Fitting a minibinder to the surface of YafP

How does a small protein grip a surface where greasy side chains sit right beside charged ones? That is the problem posed by this site on the putative N-acetyltransferase YafP from Pirellulaceae. Its prolines, valines and leucine offer nonpolar surface to cover, while the neighboring acidic groups are costly to take out of water unless they find a polar partner.

The target sequence, which may be one domain of the protein: MRMDVRQAKPEEYPVLWQLFHDTVHHVNRKDYTSQQLAAWAPDEVDLSRWALRMEGVGPMVVVIGDEIVGFSDVQADGLVDMFYVHHRWQRKGVGSRLFAEIHRRTEQMKLHELHSHVSITACPFFESHGFKVVTPQQVTINGVTLKNFLMKKPLSV

The starting design, an 85-residue minibinder: MVRAEEVRAELRRRFGPEQVDHQGWMEAHLQYFLELLVRSEDPRALAERIYRLYERQDPASPRRRRQVRRLRRNLLAAAEFIERQ

This is the structural model for those sequences.
Amino acid sequence: MRMDVRQAKPEEYPVLWQLFHDTVHHVNRKDYTSQQLAAWAPDEVDLSRWALRMEGVGPMVVVIGDEIVGFSDVQADGLVDMFYVHHRWQRKGVGSRLFAEIHRRTEQMKLHELHSHVSITACPFFESHGFKVVTPQQVTINGVTLKNFLMKKPLSV
Amino acid sequence: MVRAEEVRAELRRRFGPEQVDHQGWMEAHLQYFLELLVRSEDPRALAERIYRLYERQDPASPRRRRQVRRLRRNLLAAAEFIERQ
């Protein structure tokens, strides 16, 4: 099964919203309440704000057979801001493919560490890729508090 | 120099507002796509990439297939109009 990774194109940003929304509501419901999920990924999208966020994040996508199945990023300061794999493509190597590309980019960017604010649900997967929990956190989104973790991964220079 | 609102007005004139201003996520996306088309060096190629992308993401429901057909028609007509300006 061929997994291609490339930068997302602007016409694909609404697909990324749908993937983000579907993933949050299908995968993260395991560890979060309906109120928390609705705050995190509302049913209505402000596409102008979403597109602006996507332009700032500069996400890469994983494509299988012309279908976008996951997306992520890595920022100049080592932040992995977003990391989402479609719920129908879980446990098929998409997340590992994203991390392979992230690590490839860290070499060119000469990064010494990655960090991310990781959901309860995603924590074991990030741990399996060498991240460690630094501190539990609570974040407030649209007036609703959700628990996550600051996680870090040291990189060999 | 065609603006996305002028393109949308032409679509409304050609197909009627109910076919262009249809409620739902596809309608919310139409304005965004028109803004991409008016800036494109090749609006027809971009329109084709867009609707083919959505044809492939969720082929299952009759409602979604109707939305994608409407999107295809609107995007192709928009690209044609832009190219004639």
């Amino acid at each position: 099964m061929r997994m291609d990774v490339r930068q997302a194109k602007p016409e694909e940003y609404p697909v990324l919203w749908q993937l983000f929304h579907d993933t949050v509501h299908h995968v993260n419901r395991k560890d979060y309440t309906s109120q928390q999920l609705a705050a995190w990924a509302p049913d209505e999208v402000d596409l102008s704000r979403w597109a602006l966020r996507m332009e700032g994040v500069g996400p890469m996508v994983v494509v299988i057979g012309d279908e976008i199945v996951g997306f992520s990023d890595v920022q100049a300061d080592g932040l992995v801001d977003m990391f989402y794999v479609h719920h129908r493509w879980q446990r098929k190597g998409v997340g590992s493919r994203l991390f392979a590309e992230i690590h490839r980019r860290t070499e060119q960017m000469k990064l010494h560490e990655l960090h991310s604010h990781v959901s309860i649900t995603a924590c074991p997967f990030f741990e399996s890729h060498g991240f460690k929990v630094v501190t539990p956190q609570q974040v407030t989104i649209n007036g609703v508090t959700l628990k996550n973790f600051l996680m870090k991964k040291p990189l060999s220079v | 120099m065609v603006r996305a609102e002028e393109v949308r007005a032409e679509l409304r004139r050609r197909f009627g507002p109910e076919q262009v201003d249809h409620q739902g996520w596809m309608e919310a996306h139409l304005q965004y796509f028109l803004e991409l088309l008016v800036r494109s060096e090749d609006p027809r190629a971009l329109a084709e990439r867009i609707y083919r992308l959505y044809e492939r993401q969720d082929p299952a429901s009759p409602r979604r297939r109707r939305q994608v057909r409407r999107l295809r028609r609107n995007l192709l007509a928009a690209a044609e109009f832009i190219e004639r300006q």

The binder's third helix lies against the target's Pro10, Pro14, Leu47 and Ala51, and its fourth helix meets Glu11, Glu12, Val15 and Asp66. Each trial makes one or more swaps in the template, meaning the best design so far, and is compared with it. Every structure and binding effect described here is computed, and none is measured.

1. Serine in place of the binder's Leu53 is predicted to diminish binding sharply. From the fourth helix, leucine rests against the target's Glu12 and Val15, whereas serine only grazes Val15. The binder's Gln57 gains a hydrogen bond to the backbone of target Ile68, but that apparently cannot make up for the lost nonpolar cover. The starting design remains the template.

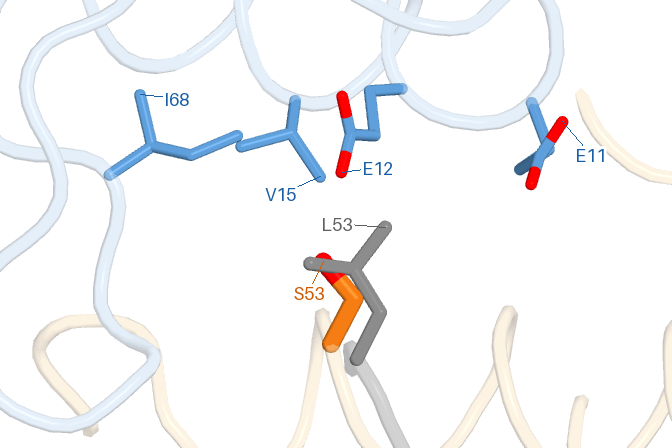
Serine in place of Leu53 near target Glu11, Glu12, Val15 and Ile68, with the old side chain in gray, the new one in orange and target residues in blue. These views use one predicted model apiece and draw its polar contacts as dashes; the text goes by what most predictions agree on, which may be fewer bonds.

2. Tryptophan in place of Tyr32, on the binder's third helix, is predicted to diminish binding. Both rings form a hydrogen bond to the backbone of target Pro10 and lie against Pro14, Leu47 and Ala51. Tryptophan, however, trades packing against Pro10 for Tyr13, and contact with target Glu11 passes from the binder's Leu46 to Leu53. The larger ring may seat the helices less comfortably, and tyrosine stays.

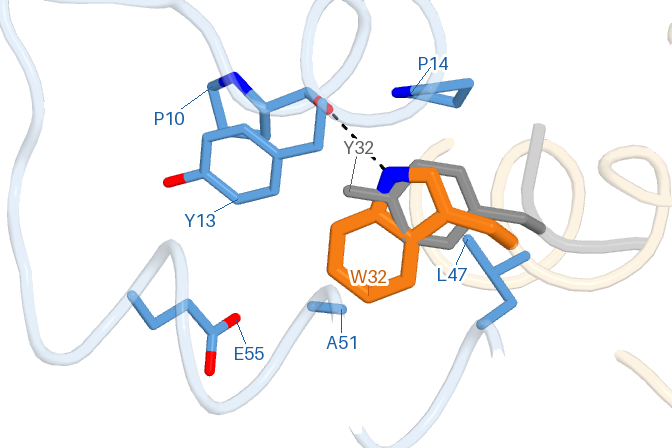
Tryptophan in place of Tyr32, with target Pro10, Tyr13, Pro14, Leu47 and Ala51.

3. Tyrosine in place of the binder's Phe33 is predicted to boost binding. This third-helix ring keeps its contact with target Pro14, and now also leans on Glu11 and forms a hydrogen bond to its backbone. The added hydroxyl is the likely reason, since it supplies a polar anchor without giving up any aromatic surface. Tyr33 joins the template.

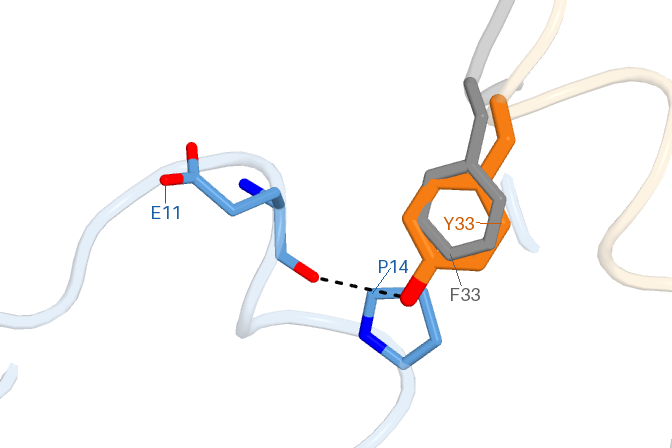
Tyrosine in place of Phe33, beside target Glu11 and Pro14.

4. With valine in place of the binder's Leu53, the prediction is diminished binding. In the current template, leucine spans the target's Glu11, Glu12 and Val15, and the shorter valine lets go of Glu11. Taken with the larger penalty for serine, this suggests that the position needs reach as well as nonpolar character. Leucine is retained.

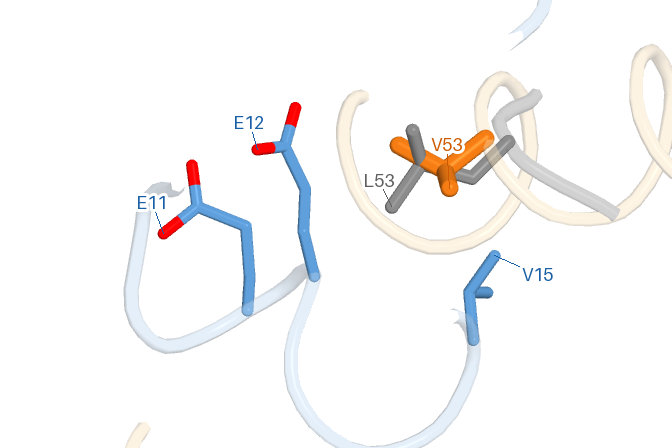
Valine in place of Leu53, facing target Glu11, Glu12 and Val15.

5. Valine in place of the binder's Tyr32 is predicted to diminish binding greatly. The template's tyrosine bonds to the backbone of target Pro10 and covers Pro14, Leu47 and Ala51. The variant cannot be placed reliably on the target, so its contacts are unknown. A small, branched side chain plausibly fails to replace either the ring or its hydroxyl, and the template stands.

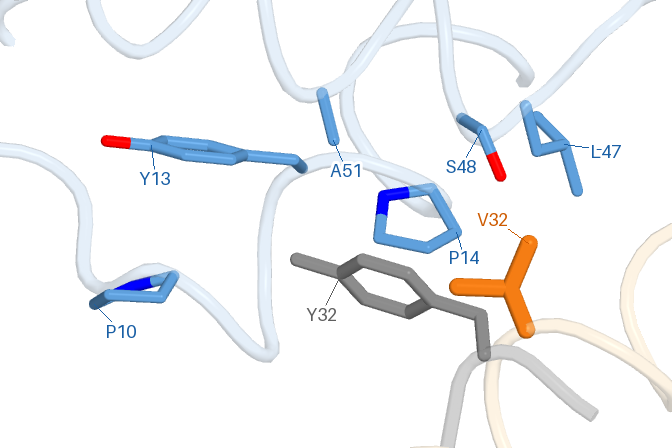
Valine in place of Tyr32, with target Pro10, Tyr13, Pro14, Leu47 and Ala51.

6. Leucine in place of Ala28, on the binder's third helix, leaves predicted binding about the same. Alanine brushes the target's Leu47, while leucine reaches Val45 in a target loop and settles against it. Extra nonpolar bulk here seems to bring no net benefit, so the swap is not carried forward.

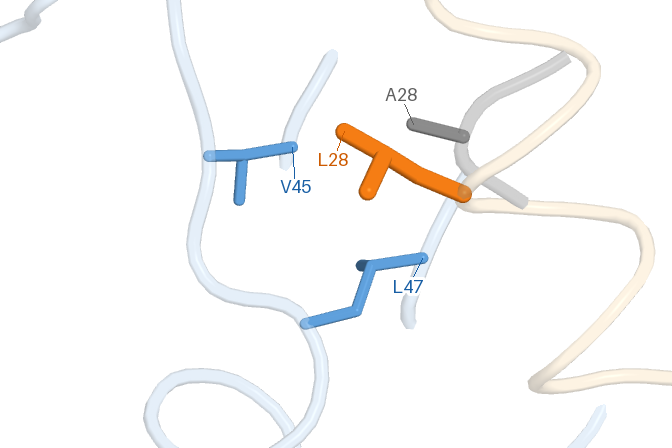
Leucine in place of Ala28, near target Val45 and Leu47.

7. Threonine in place of the binder's Ala28 is predicted to boost binding. Where alanine skims the target's Leu47, threonine skims both Val45 and Leu47. Such light contacts do not explain the gain, particularly as leucine's firmer contact with Val45 brings none. The template takes on Thr28.

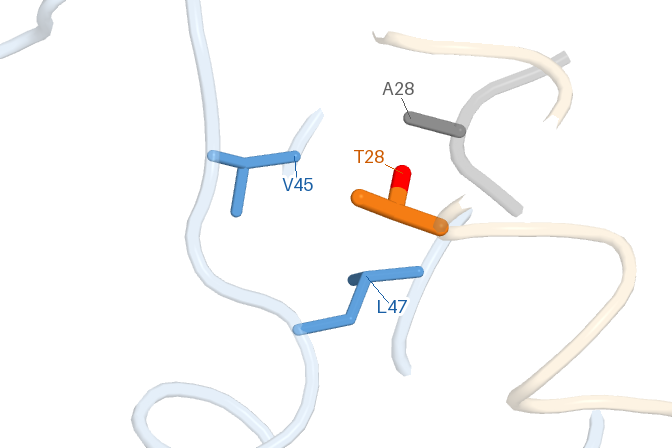
Threonine in place of Ala28, near target Val45 and Leu47.

8. This trial combines phenylalanine in place of the binder's Tyr54, arginine in place of Asp58 and leucine in place of Ala60, and the set is predicted to boost binding. On the fourth helix, Phe54 covers target Val15 as tyrosine does. In the following loop, Asp58 has a salt bridge to target Arg88 but sits near the like charge of Glu67. Arg58 instead lies against both and bonds to Glu67 through its own backbone. Neither residue at position 60 makes a lasting target contact. Elsewhere, the binder's Gln57 gains a hydrogen bond to the backbone of target Ile68, and its Ile50 leaves target Glu11. Relief of charge repulsion may contribute, but no swap is tested alone, so none can take the credit. All three enter the template.

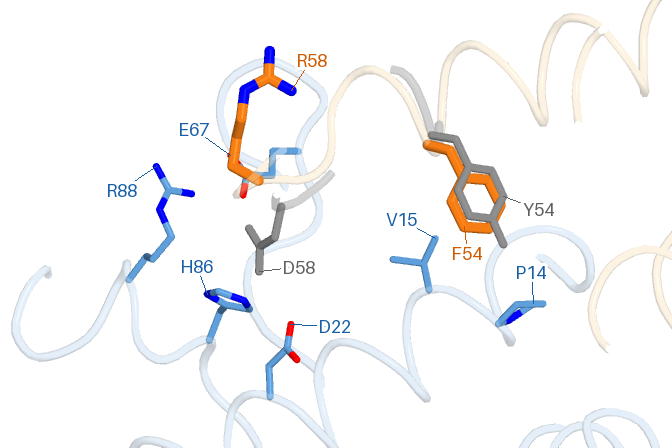
Arginine in place of Asp58 and phenylalanine in place of Tyr54, with target residues including Val15, Glu67 and Arg88.

9. Putting isoleucine in place of the binder's Phe54 is predicted to diminish binding. The ring reaches target Val15, but isoleucine finds no stable partner. The binder's Arg58 also loses its hold on target Glu67, and Tyr32 its packing against target Pro10, although Ile50 and Leu53 pick up target Glu11. An aromatic ring may help position this helix and the loop beyond it. Phe54 stays.

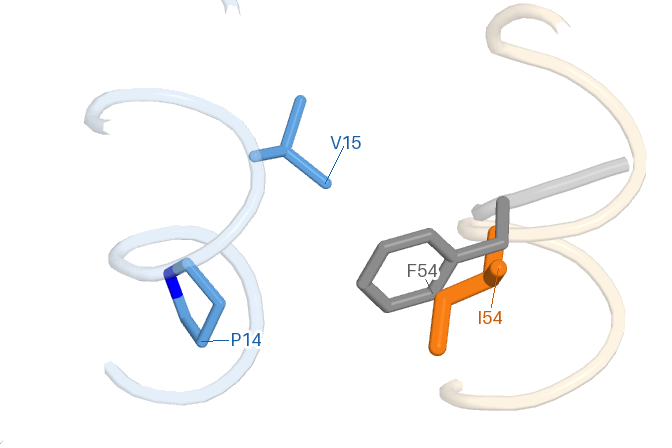
Isoleucine in place of Phe54, beside target Pro14 and Val15.

10. For tryptophan in place of His29, on the binder's third helix, the prediction is diminished binding. Histidine rests on target Leu47, and tryptophan extends that footprint to Pro14, Trp17 and Val45. The binder's Leu53 also gains target Glu11, and its Arg64 forms a salt bridge with target Asp22. These contacts do not account for the loss, a reminder that a broader interface need not be a better one. The template keeps histidine.

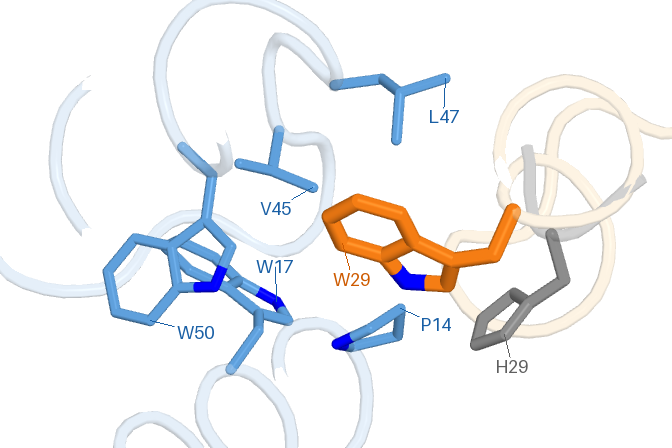
Tryptophan in place of His29, among target Pro14, Trp17, Val45, Leu47 and Trp50.

11. Serine in place of the binder's Trp25 is predicted to diminish binding severely. This third-helix tryptophan has no persistent contact with the target, and serine only brushes Gln18 and Asp43. The binder's His29 and Pro59 even gain contacts, with target Pro14 and Arg88 respectively, so the interface offers no clear explanation. Perhaps the large ring supports the binder's own fold. Trp25 is kept.

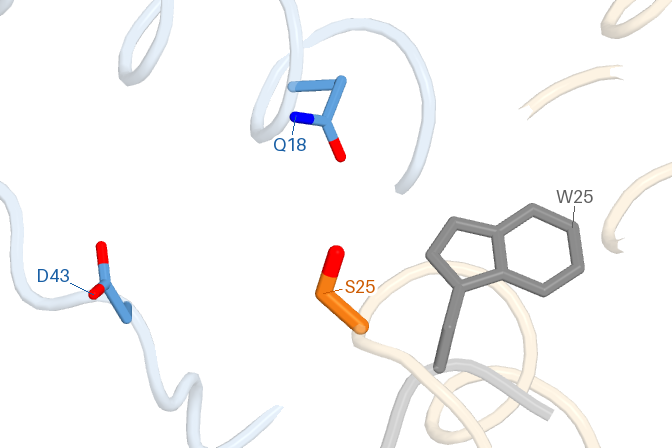
Serine in place of Trp25, with target Gln18 and Asp43.

12. Together, tryptophan in place of the binder's Tyr32, lysine in place of Arg58 and leucine in place of Arg64 are predicted to diminish binding sharply. Trp32 gains target Tyr13 but loses Leu47 and the hydrogen bond to Pro10. Lys58 gives up arginine's packing and its bond to target Glu67, using its backbone to bond to Arg88 instead. On the fifth helix, Leu64 loses a faint contact with target Gln18, while back on the third, His29 gains target Pro14. The cost cannot be divided among the swaps, though Trp32 is also unfavorable alone. None is adopted.

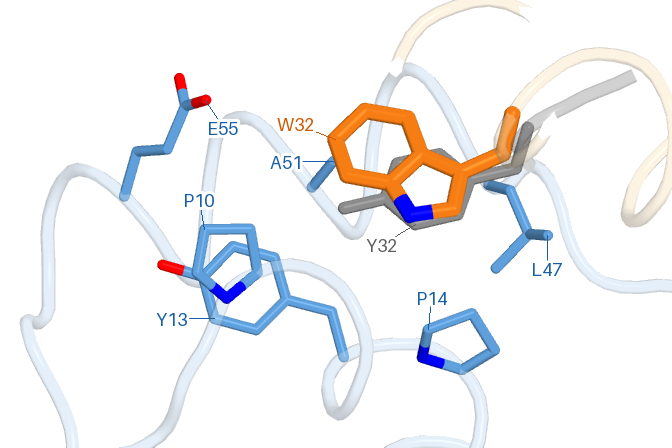
Tryptophan in place of Tyr32, amid target Pro10, Tyr13, Pro14, Leu47, Ala51 and Glu55.

13. With alanine in place of the binder's Arg56, predicted binding is essentially unchanged. Either side chain at this fourth-helix position sits against Asp66 in a target loop. The starting design has a salt bridge here, but the current template shows only packing, which may be why the charge is dispensable. The template retains arginine.

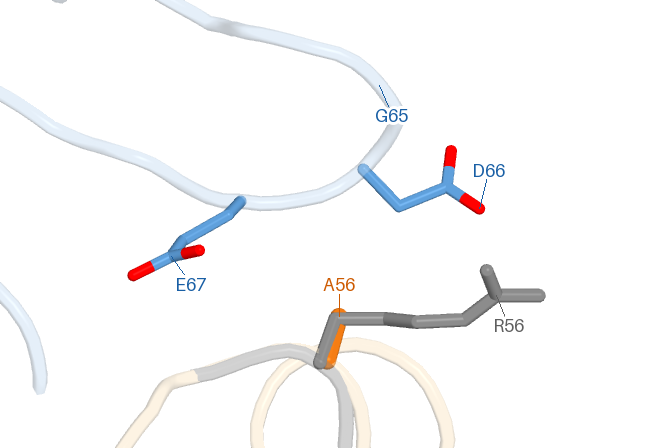
Alanine in place of Arg56, next to target Gly65, Asp66 and Glu67.

14. Asparagine in place of Pro59, in the binder's loop, is predicted to diminish binding. Proline lightly touches the target's His86 and Arg88, and asparagine only Arg88. Nearby, the binder's Arg58 gains a salt bridge to target Glu67, but its Gln57 loses both target Val15 and the bond to Ile68. Binder Tyr32 also stops packing against target Pro10. Proline's rigidity may hold the loop in a shape that suits Gln57, and Pro59 stays.

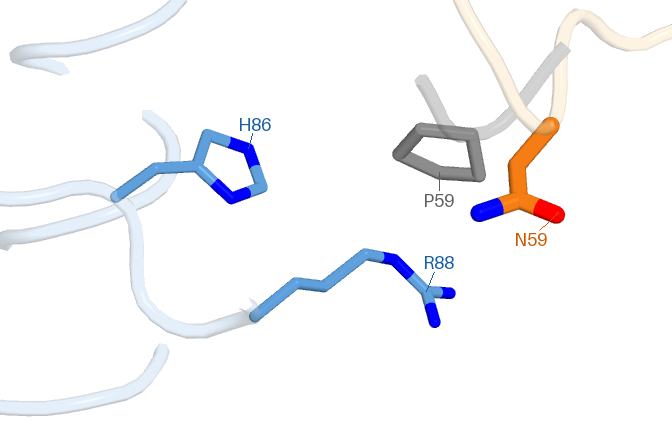
Asparagine in place of Pro59, near target His86 and Arg88.

15. When valine stands in place of the binder's Arg64, binding is predicted to diminish. Arginine's glancing contact with target Gln18 disappears, along with the packing of binder Tyr32 against target Pro10 and the bond from binder Arg58 to target Glu67. The effect may be indirect, since valine is a poorer helix former and could disturb the fifth helix and the adjoining loop. The template is unchanged.

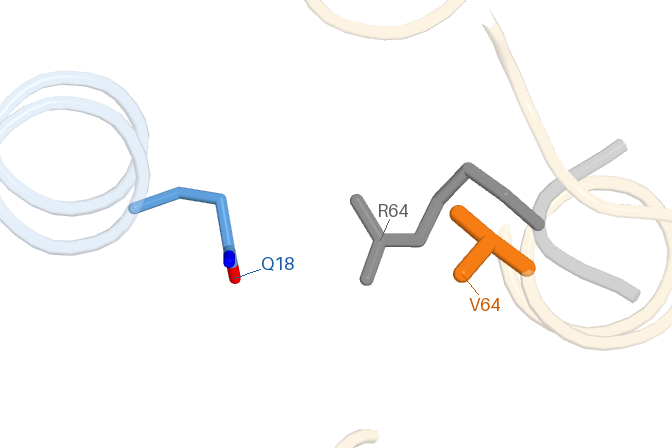
Valine in place of Arg64, with target Gln18.

16. Lysine in place of the binder's His29, leucine in place of Tyr33 and lysine in place of Gln57 are jointly predicted to diminish binding greatly. In the template, His29 meets target Leu47, Tyr33 covers target Glu11 and Pro14, and Gln57 lies against target Val15 and Glu67. No dependable arrangement of the complex emerges for the variant. Removing the side chains that bond to the target backbone at Glu11 and Ile68 could matter, but the individual effects cannot be separated. The swaps are set aside.

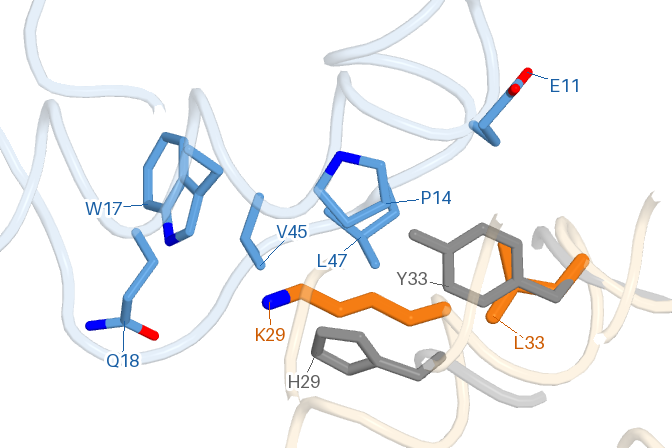
Lysine in place of His29 and leucine in place of Tyr33, laid onto the template's pose beside target residues including Glu11, Pro14 and Leu47.

The best design in the series is the template from trial 8, which is predicted to bind far better than the start. It differs from the start at Thr28, Tyr33, Phe54, Arg58 and Leu60.

Its sequence: MVRAEEVRAELRRRFGPEQVDHQGWMETHLQYYLELLVRSEDPRALAERIYRLFERQRPLSPRRRRQVRRLRRNLLAAAEFIERQ

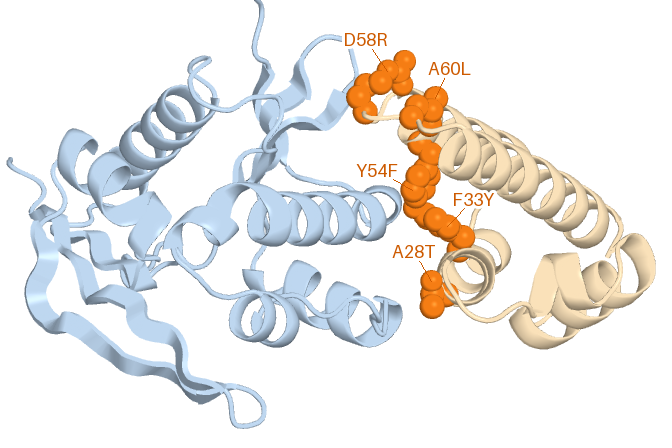
The whole final complex, with the target in pale blue, the binder in pale orange and the side chains that differ from the start as orange spheres.

For this target, the predictions favor nonpolar cover combined with hydrogen bonds to the target's backbone. On the binder's third helix, that means tyrosines at 32 and 33, which share target Pro14 and bond to Pro10 and Glu11, with threonine at 28 and histidine at 29. On the fourth, it means leucine at 53 and an aromatic ring at 54 over target Val15, while position 56 tolerates alanine. The binder's Leu36, Leu46 and Arg49 also meet target Glu11, though no trial tests them.

In the binder's loop, the favored arrangement has Gln57 bonded to the backbone of target Ile68, Arg58 along target Glu67 and Arg88, and proline at 59, although the swaps at 57 and 58 are only tested in combinations. The predictions argue against shrinking the side chains at 32, 53 or 54, and against tryptophan at 29 or 32. They also favor keeping the binder's Trp25 and Arg64, however little those residues touch the target.